Engineer: The target is an acyl-CoA thioesterase from an unclassified Sarcina. Its site combines an exposed strand with neighbouring helices, and the binder is a 64-residue minibinder.

Target: MIEEEMMLKETVIQKANAFSAYNHIEMTVVKKDYAEVRLELVPESMNFRGTVHGGAYFTMADMCSGIVCRTDGRSYATQHASVEYLRAADGGVLTGRGRVIHRGRTSCVVEVRITTEEDKLVFIGTFQFACIGDKTKMVLPH

Starting binder: MEPDEVELVYKNRYGEPRKMTVYKEDAEAVANGKVDGAKHLAEALMFNGLSSKEIMKVLKKALA

Backbone model:
């Protein structure tokens, strides 16, 4: 049981070629309950068929949704994600748009849509978070 | 751009100029050290590769 669960987590991580895409993901809009993210596609974002690796979509959506859910100042852990890979893409820039669709006392649900430069929908995901704590302090130099 | 928003201009980790649109109130909070209500902004800028020093420079320039 424990060994199988660890192997499943390892398999998910190994399937995500998104680590190389991680360095090309940037947040472009950050507001209460809403954010936008861009991914500049590079050869490392692609699978062996020359289209965007599903892990690249997931990584940009996961990062976007994580920032969006924390815009109320609380701490969250991901509980679930449901994703649909709708179209292949083979270059250019992807835009992800994340929006809170439900925020309760103990939970937050974020929907992320990813589109091409031609505004074609390539991915949609729903990310469910559990609130694990109230606001925490952050210190930055002045 | 909406009147309650501000555009942050920064260089990404590859030296390319980039922009991020945020609420002015959040930018002011982080710039004044009142980060607790706007940690998501600091986290987003750190995700984009900015250090704490770079974040403060970018925010002060945008709010000047």

How do they meet?

Analyst: Every structure and binding effect here is computed, with nothing measured. The binder's second strand pairs with the target's strand through backbone hydrogen bonds from binder Thr21 to target Thr28 and Val30. Its second helix covers a hydrophobic patch around target Met27, Met63 and Ile67, while binder Arg18 forms salt bridges with target Glu26 and Glu40.

Engineer: With M20K and M46S, would the binder hold the target more firmly?

Analyst: No, far less firmly, the model predicts, and it finds no reliable pose. Binder Met20, on the second strand, lies against target Met27, Thr28 and Val30, whereas Met46, on the binder's second helix, has no lasting contact. Burying a charge at position 20 is the likelier problem, but this round cannot separate the mutations.

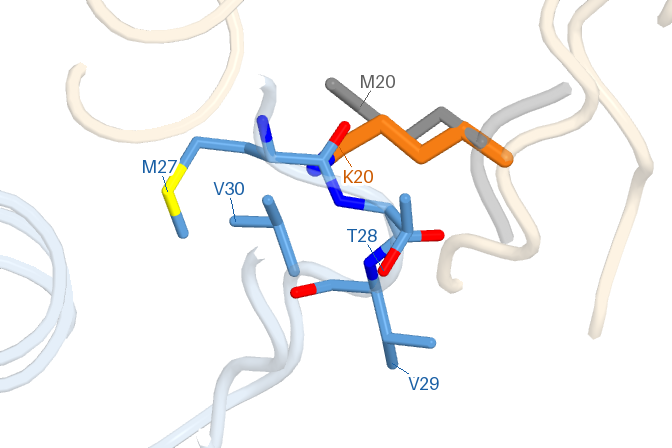
M20K, with the old side chain gray, the new one orange, and target Met27, Thr28, Val29 and Val30 blue. Each close-up shows one of several predicted models, with close polar atoms joined by dashes; the text counts only contacts that most of the models share.

Engineer: Should I expect M20F with F47L to leave binding intact, or change it?

Analyst: Expect a large change for the worse. Binder Phe47, on the second helix, normally covers target Ile25, Met27 and Met63. Both replacements are hydrophobic, so shape may be at fault: a rigid ring at 20, a shorter reach at 47, or both. There is no dependable pose to settle it.

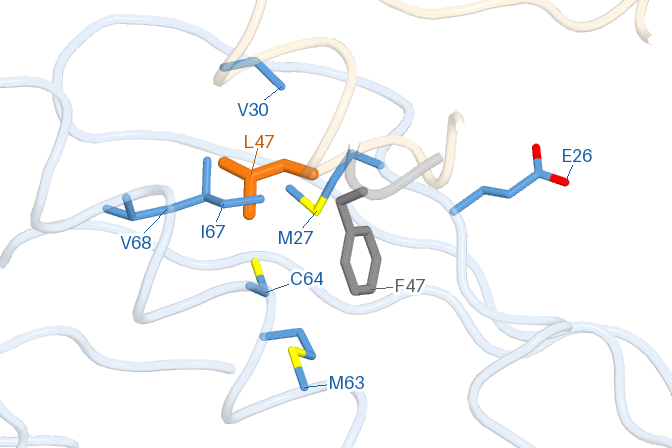
F47L among target Met27, Val30, Met63 and Ile67.

Engineer: How does F47Q alone change binding?

Analyst: It severely erodes predicted binding, leaving the binder's placement uncertain. A polar amide is presumably a poor substitute for a ring lying against isoleucine and methionine side chains.

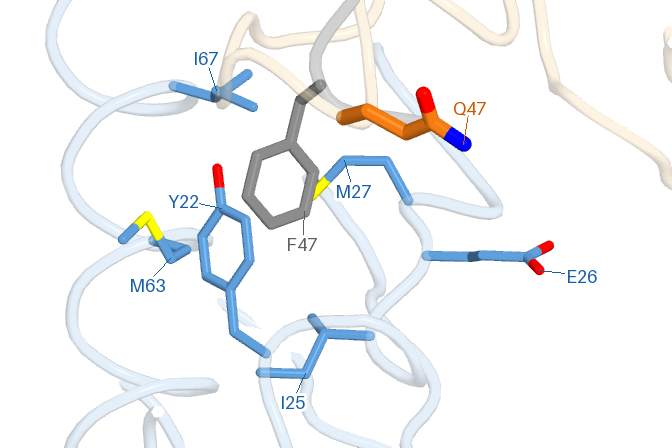
F47Q near target Ile25, Met27, Met63 and Ile67.

Engineer: Does F47V push affinity up or down?

Analyst: Down in the prediction, though less steeply than glutamine. Valine still touches target Met63 but loses Ile25 and Met27. That suggests hydrophobic character preserves part of the fit, and size matters too.

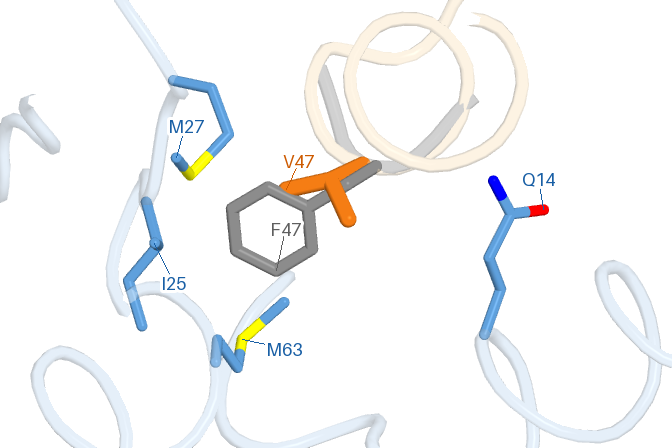
F47V with target Gln14, Ile25, Met27 and Met63.

Engineer: Would K19L with T21Y give a firmer hold?

Analyst: No, the predicted hold is far weaker, with no convincing bound arrangement. Both positions lie on the binder's pairing strand, where Lys19 only grazes target Thr28 and Thr21 supplies the backbone hydrogen bonds. A bulky tyrosine might disturb that pairing, but the leucine could also contribute.

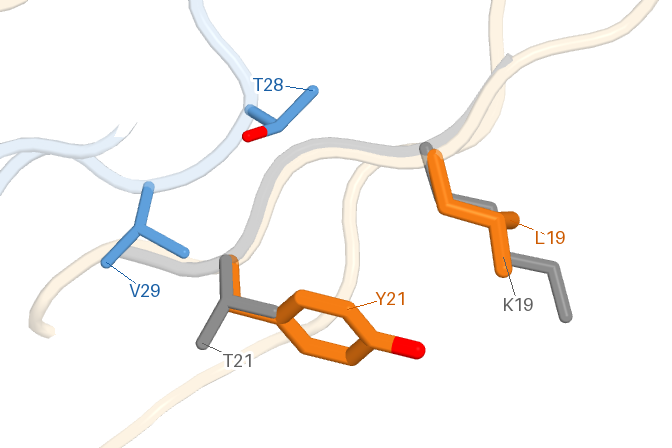
K19L and T21Y beside target Thr28 and Val29.

Engineer: Does N48R leave binding intact?

Analyst: No, modelled binding becomes much worse, and no pose is trustworthy. Binder Asn48, on the second helix, nestles against target Glu26 and Met27 and hydrogen-bonds to the Met27 backbone. Arginine is probably too long to reproduce that close fit, even with a glutamate nearby.

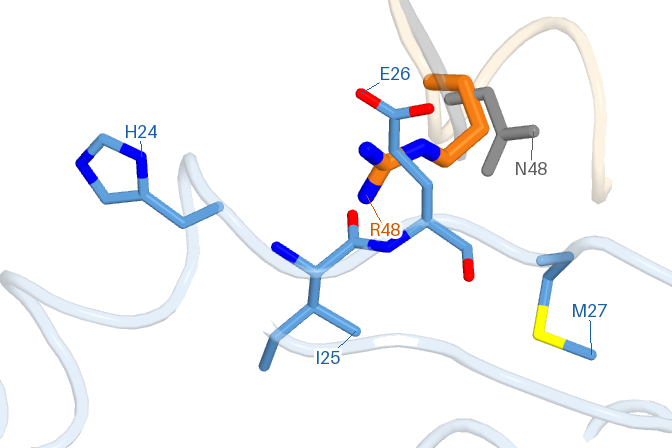
N48R beside target His24, Ile25, Glu26 and Met27.

Engineer: Briefly, what does T21P do to binding?

Analyst: It sharply erodes computed binding, and the binder has no clear placement. Proline lacks a backbone amide hydrogen and distorts strands, so it likely breaks the pairing with target Thr28 and Val30.

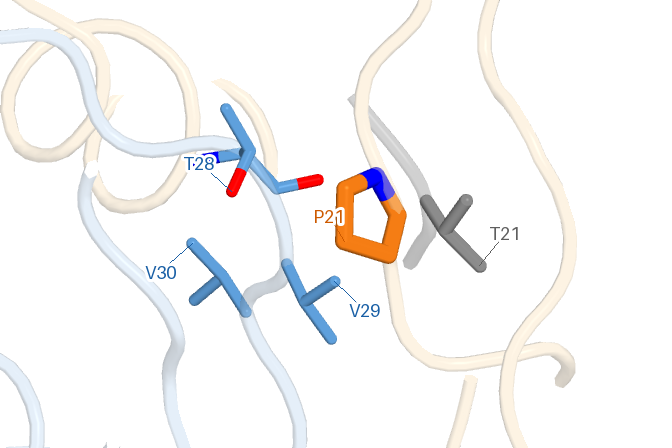
T21P opposite target Thr28, Val29 and Val30.

Engineer: Which way do V22P and K53R move affinity?

Analyst: Far down, by prediction, with no reliable complex. Binder Val22 only brushes target Val30, and Lys53, on the binder's third helix, makes no steady contact, so lost contacts explain little. Proline may deform the pairing strand, though it is not tested alone.

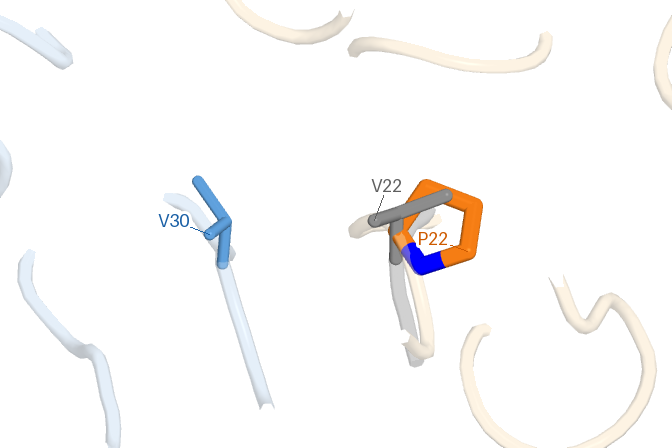
V22P near target Val30.

Engineer: Would M20K by itself make the binder hold more firmly?

Analyst: No, far less firmly in the model, again without a credible pose. This mutation therefore does harm without M46S. The likely cause is a charge placed where methionine meets the nonpolar side chains of target Met27 and Val30.

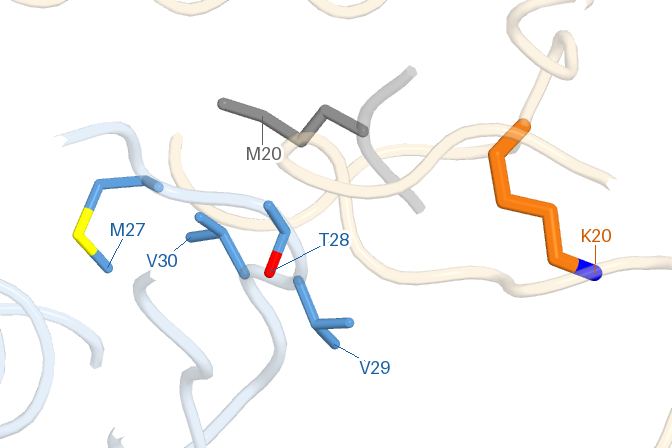
M20K facing target Met27, Thr28, Val29 and Val30.

Engineer: Should I expect K39L with F47Q to change binding?

Analyst: Yes, predicted binding is much worse, and the pose is unresolved. Binder Lys39, on the second helix, only skims target Gly73, Lys135, Thr136 and Met138. F47Q is already very damaging alone, so this says little about leucine at 39. The starting binder remains the best design so far.

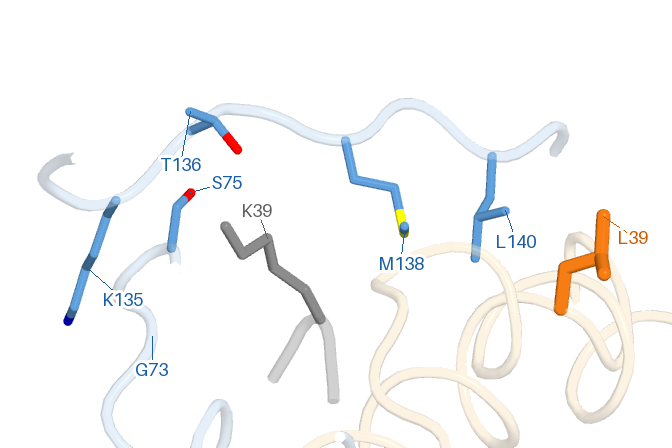
K39L near target Gly73, Lys135, Thr136 and Met138.

Engineer: How does K39A affect binding?

Analyst: It boosts predicted binding and is carried forward. Alanine makes no steady contact here, so the gain may come from removing a long, positive side chain near target Lys135. Other contacts shift too: binder His40 now leans on target Arg70, binder Glu43 loses its salt bridge to that arginine, and binder Phe47 trades target Ile25 and Met27 for Ile67. These mixed changes leave the cause uncertain.

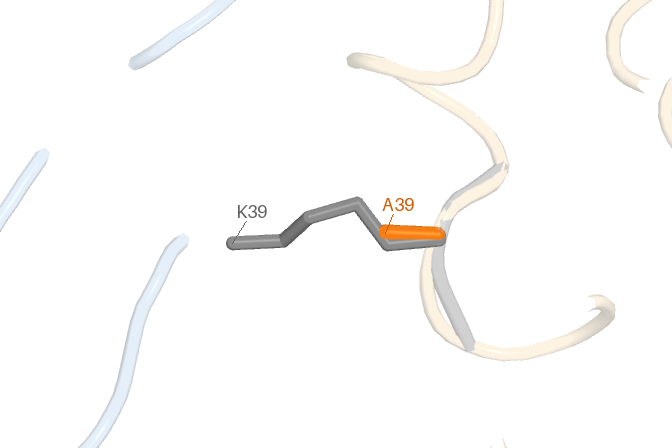
K39A on the binder, with no target residue close enough to be drawn.

Engineer: What is your view of H40F with A42V: affinity up or down?

Analyst: Up, the model says, and both join the best design so far. On the binder's second helix, Phe40 gives up histidine's hydrogen bond to the target Arg70 backbone, stays against Arg70 and Thr71, and also reaches target Val30. Binder Val42 grazes target Met6, where alanine had no steady contact. Elsewhere, binder Tyr10 gains a hydrogen bond to target Glu26, and the Glu43 salt bridge returns. Better hydrophobic coverage is plausible, but neither mutation can take sole credit.

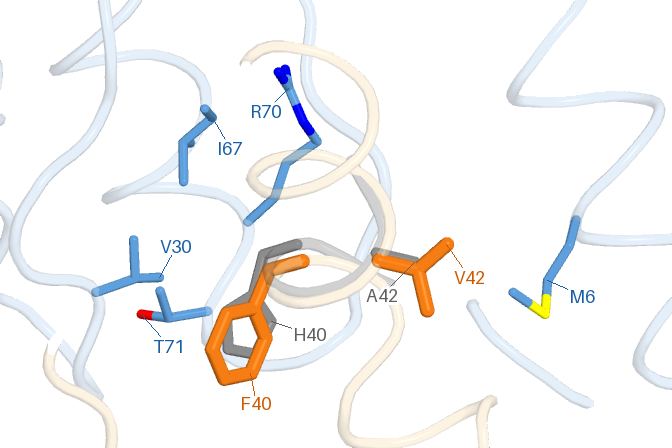
H40F and A42V with target Met6, Val30, Arg70 and Thr71.

Engineer: Would Y14K tighten the hold?

Analyst: No, the predicted hold is about as firm as before, so tyrosine stays. In a binder loop, Tyr14 rests on target Asn23 and His24 and hydrogen-bonds to the Asn23 backbone. Lysine exchanges those contacts for a salt bridge with target Glu40, which may roughly compensate.

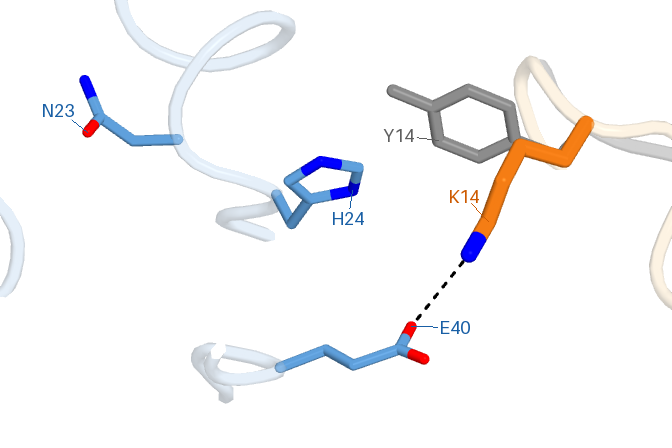
Y14K with target Asn23, His24 and Glu40.

Engineer: Do T21I and Y23L leave binding intact, or change it?

Analyst: They change modelled binding for the better, and both are kept. On the pairing strand, binder Ile21 retains threonine's backbone bonds and its contact with target Val29. Binder Leu23 touches target Lys31 and Lys32, where tyrosine in the preceding design touches only Lys31. Binder Asp26 also gains a salt bridge with target Lys32, and binder Val35 meets target Met138. Isoleucine favors strands and may suit the neighbouring valine better, but its share is not isolated.

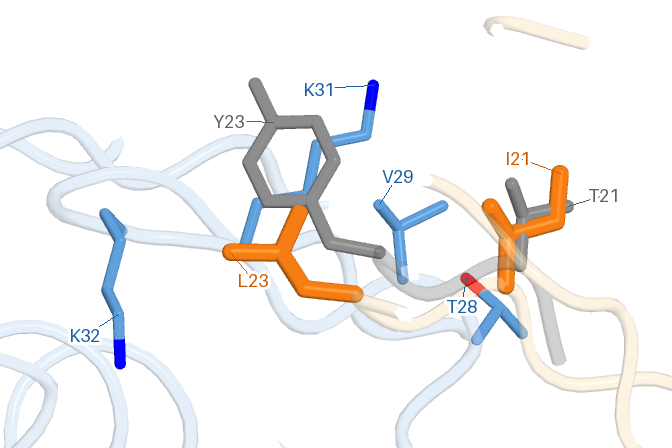
T21I and Y23L along target Thr28, Val29, Lys31 and Lys32.

Engineer: How does R13K change binding?

Analyst: It leaves predicted binding about as is, and is not adopted. Binder Arg13, in a loop, lies against target Asn23 and hydrogen-bonds to its backbone, whereas lysine only brushes target Asn17 and Asn23. New hydrogen bonds elsewhere, including one from binder Tyr14 to the target His24 backbone, may offset the loss.

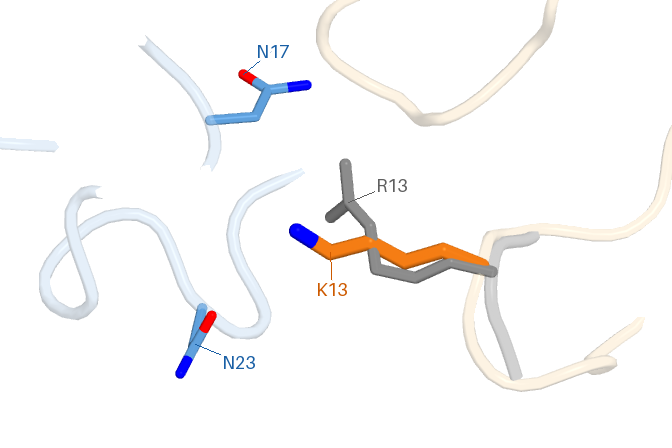
R13K near target Asn17 and Asn23.

Engineer: Do F40W and A44M raise or lower affinity?

Analyst: They lower predicted affinity greatly. On the second helix, binder Trp40 keeps target Val30 and Thr71 but loses Arg70, while binder Met44 adds target Ile67 to alanine's contact with Met27. Binder Arg13 also loses target Asn23. The extra bulk may shift how the binder sits, though either mutation could be responsible.

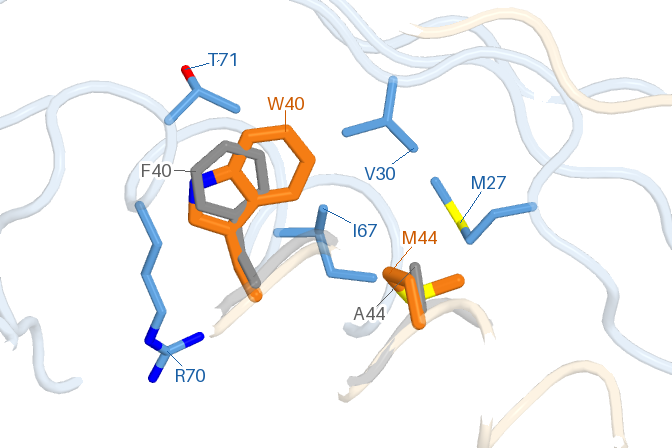
F40W and A44M among target Met27, Val30, Ile67, Arg70 and Thr71.

Engineer: With Y10F, would the binder hold more firmly?

Analyst: No, about as firmly in the model, and tyrosine is retained. Removing the hydroxyl from this first-strand residue removes its hydrogen bond to target Glu26 and leaves no steady contact. That bond apparently adds little, perhaps because water can replace it.

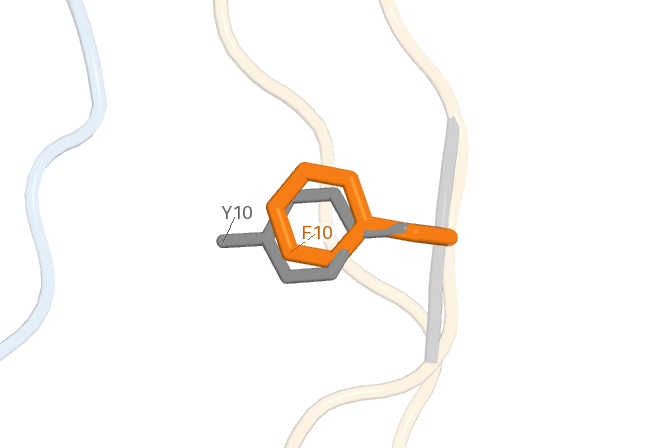
Y10F on the binder, with no target residue close enough to be drawn.

Engineer: Should I expect the binder mutation V30I to alter binding?

Analyst: Expect it to leave binding intact, so valine stays. Neither side chain at this first-helix position contacts the target steadily. Binder Tyr10 loses its bond to target Glu26 and binder Val35 loses target Met138, with no evident cost.

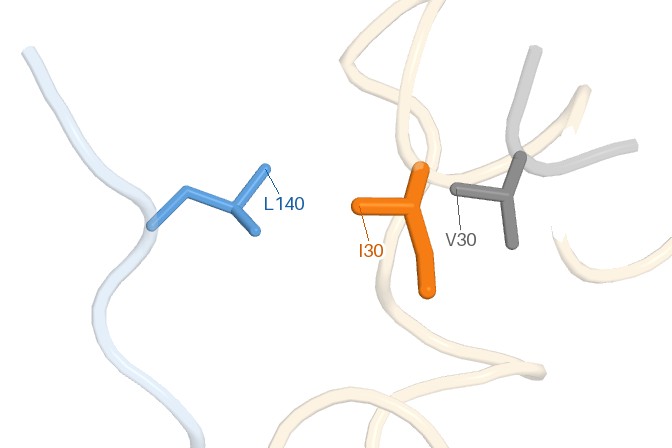
Binder V30I near target Leu140.

Engineer: Which design is best overall?

Analyst: The one carrying T21I, Y23L, K39A, H40F and A42V. It is predicted to bind far better than the start, with a confidently modelled interface.

Final binder: MEPDEVELVYKNRYGEPRKMIVLKEDAEAVANGKVDGAAFLVEALMFNGLSSKEIMKVLKKALA

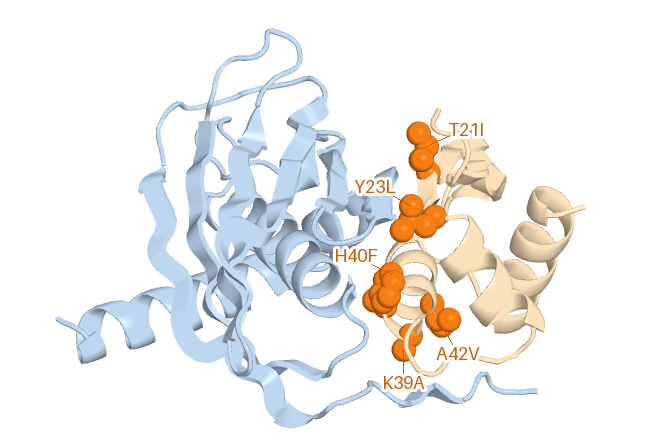
The final complex, with the target pale blue, the binder pale orange and the side chains that differ from the start as orange spheres.

Engineer: What does this target want from a binder?

Analyst: The predictions favor a strand paired with target Thr28 and Val30, beside a helix covering the hydrophobic patch. On the binder's strand, they favor methionine at 20 against target Met27 and Val30, and isoleucine at 21 together with leucine at 23. On its helix, they favor a small alanine at 39, phenylalanine at 40 together with valine at 42, phenylalanine at 47 against target Met63, and a short asparagine at 48 bonding to the target Met27 backbone. Binder positions 10, 13, 14 and 30 tolerate the substitutions tried.

They argue against lysine at 20, proline in the pairing strand, a polar or much smaller side chain at 47, and arginine at 48. Extra bulk also looks risky at 20, 21, 40 and 44, although that evidence comes only from paired mutations.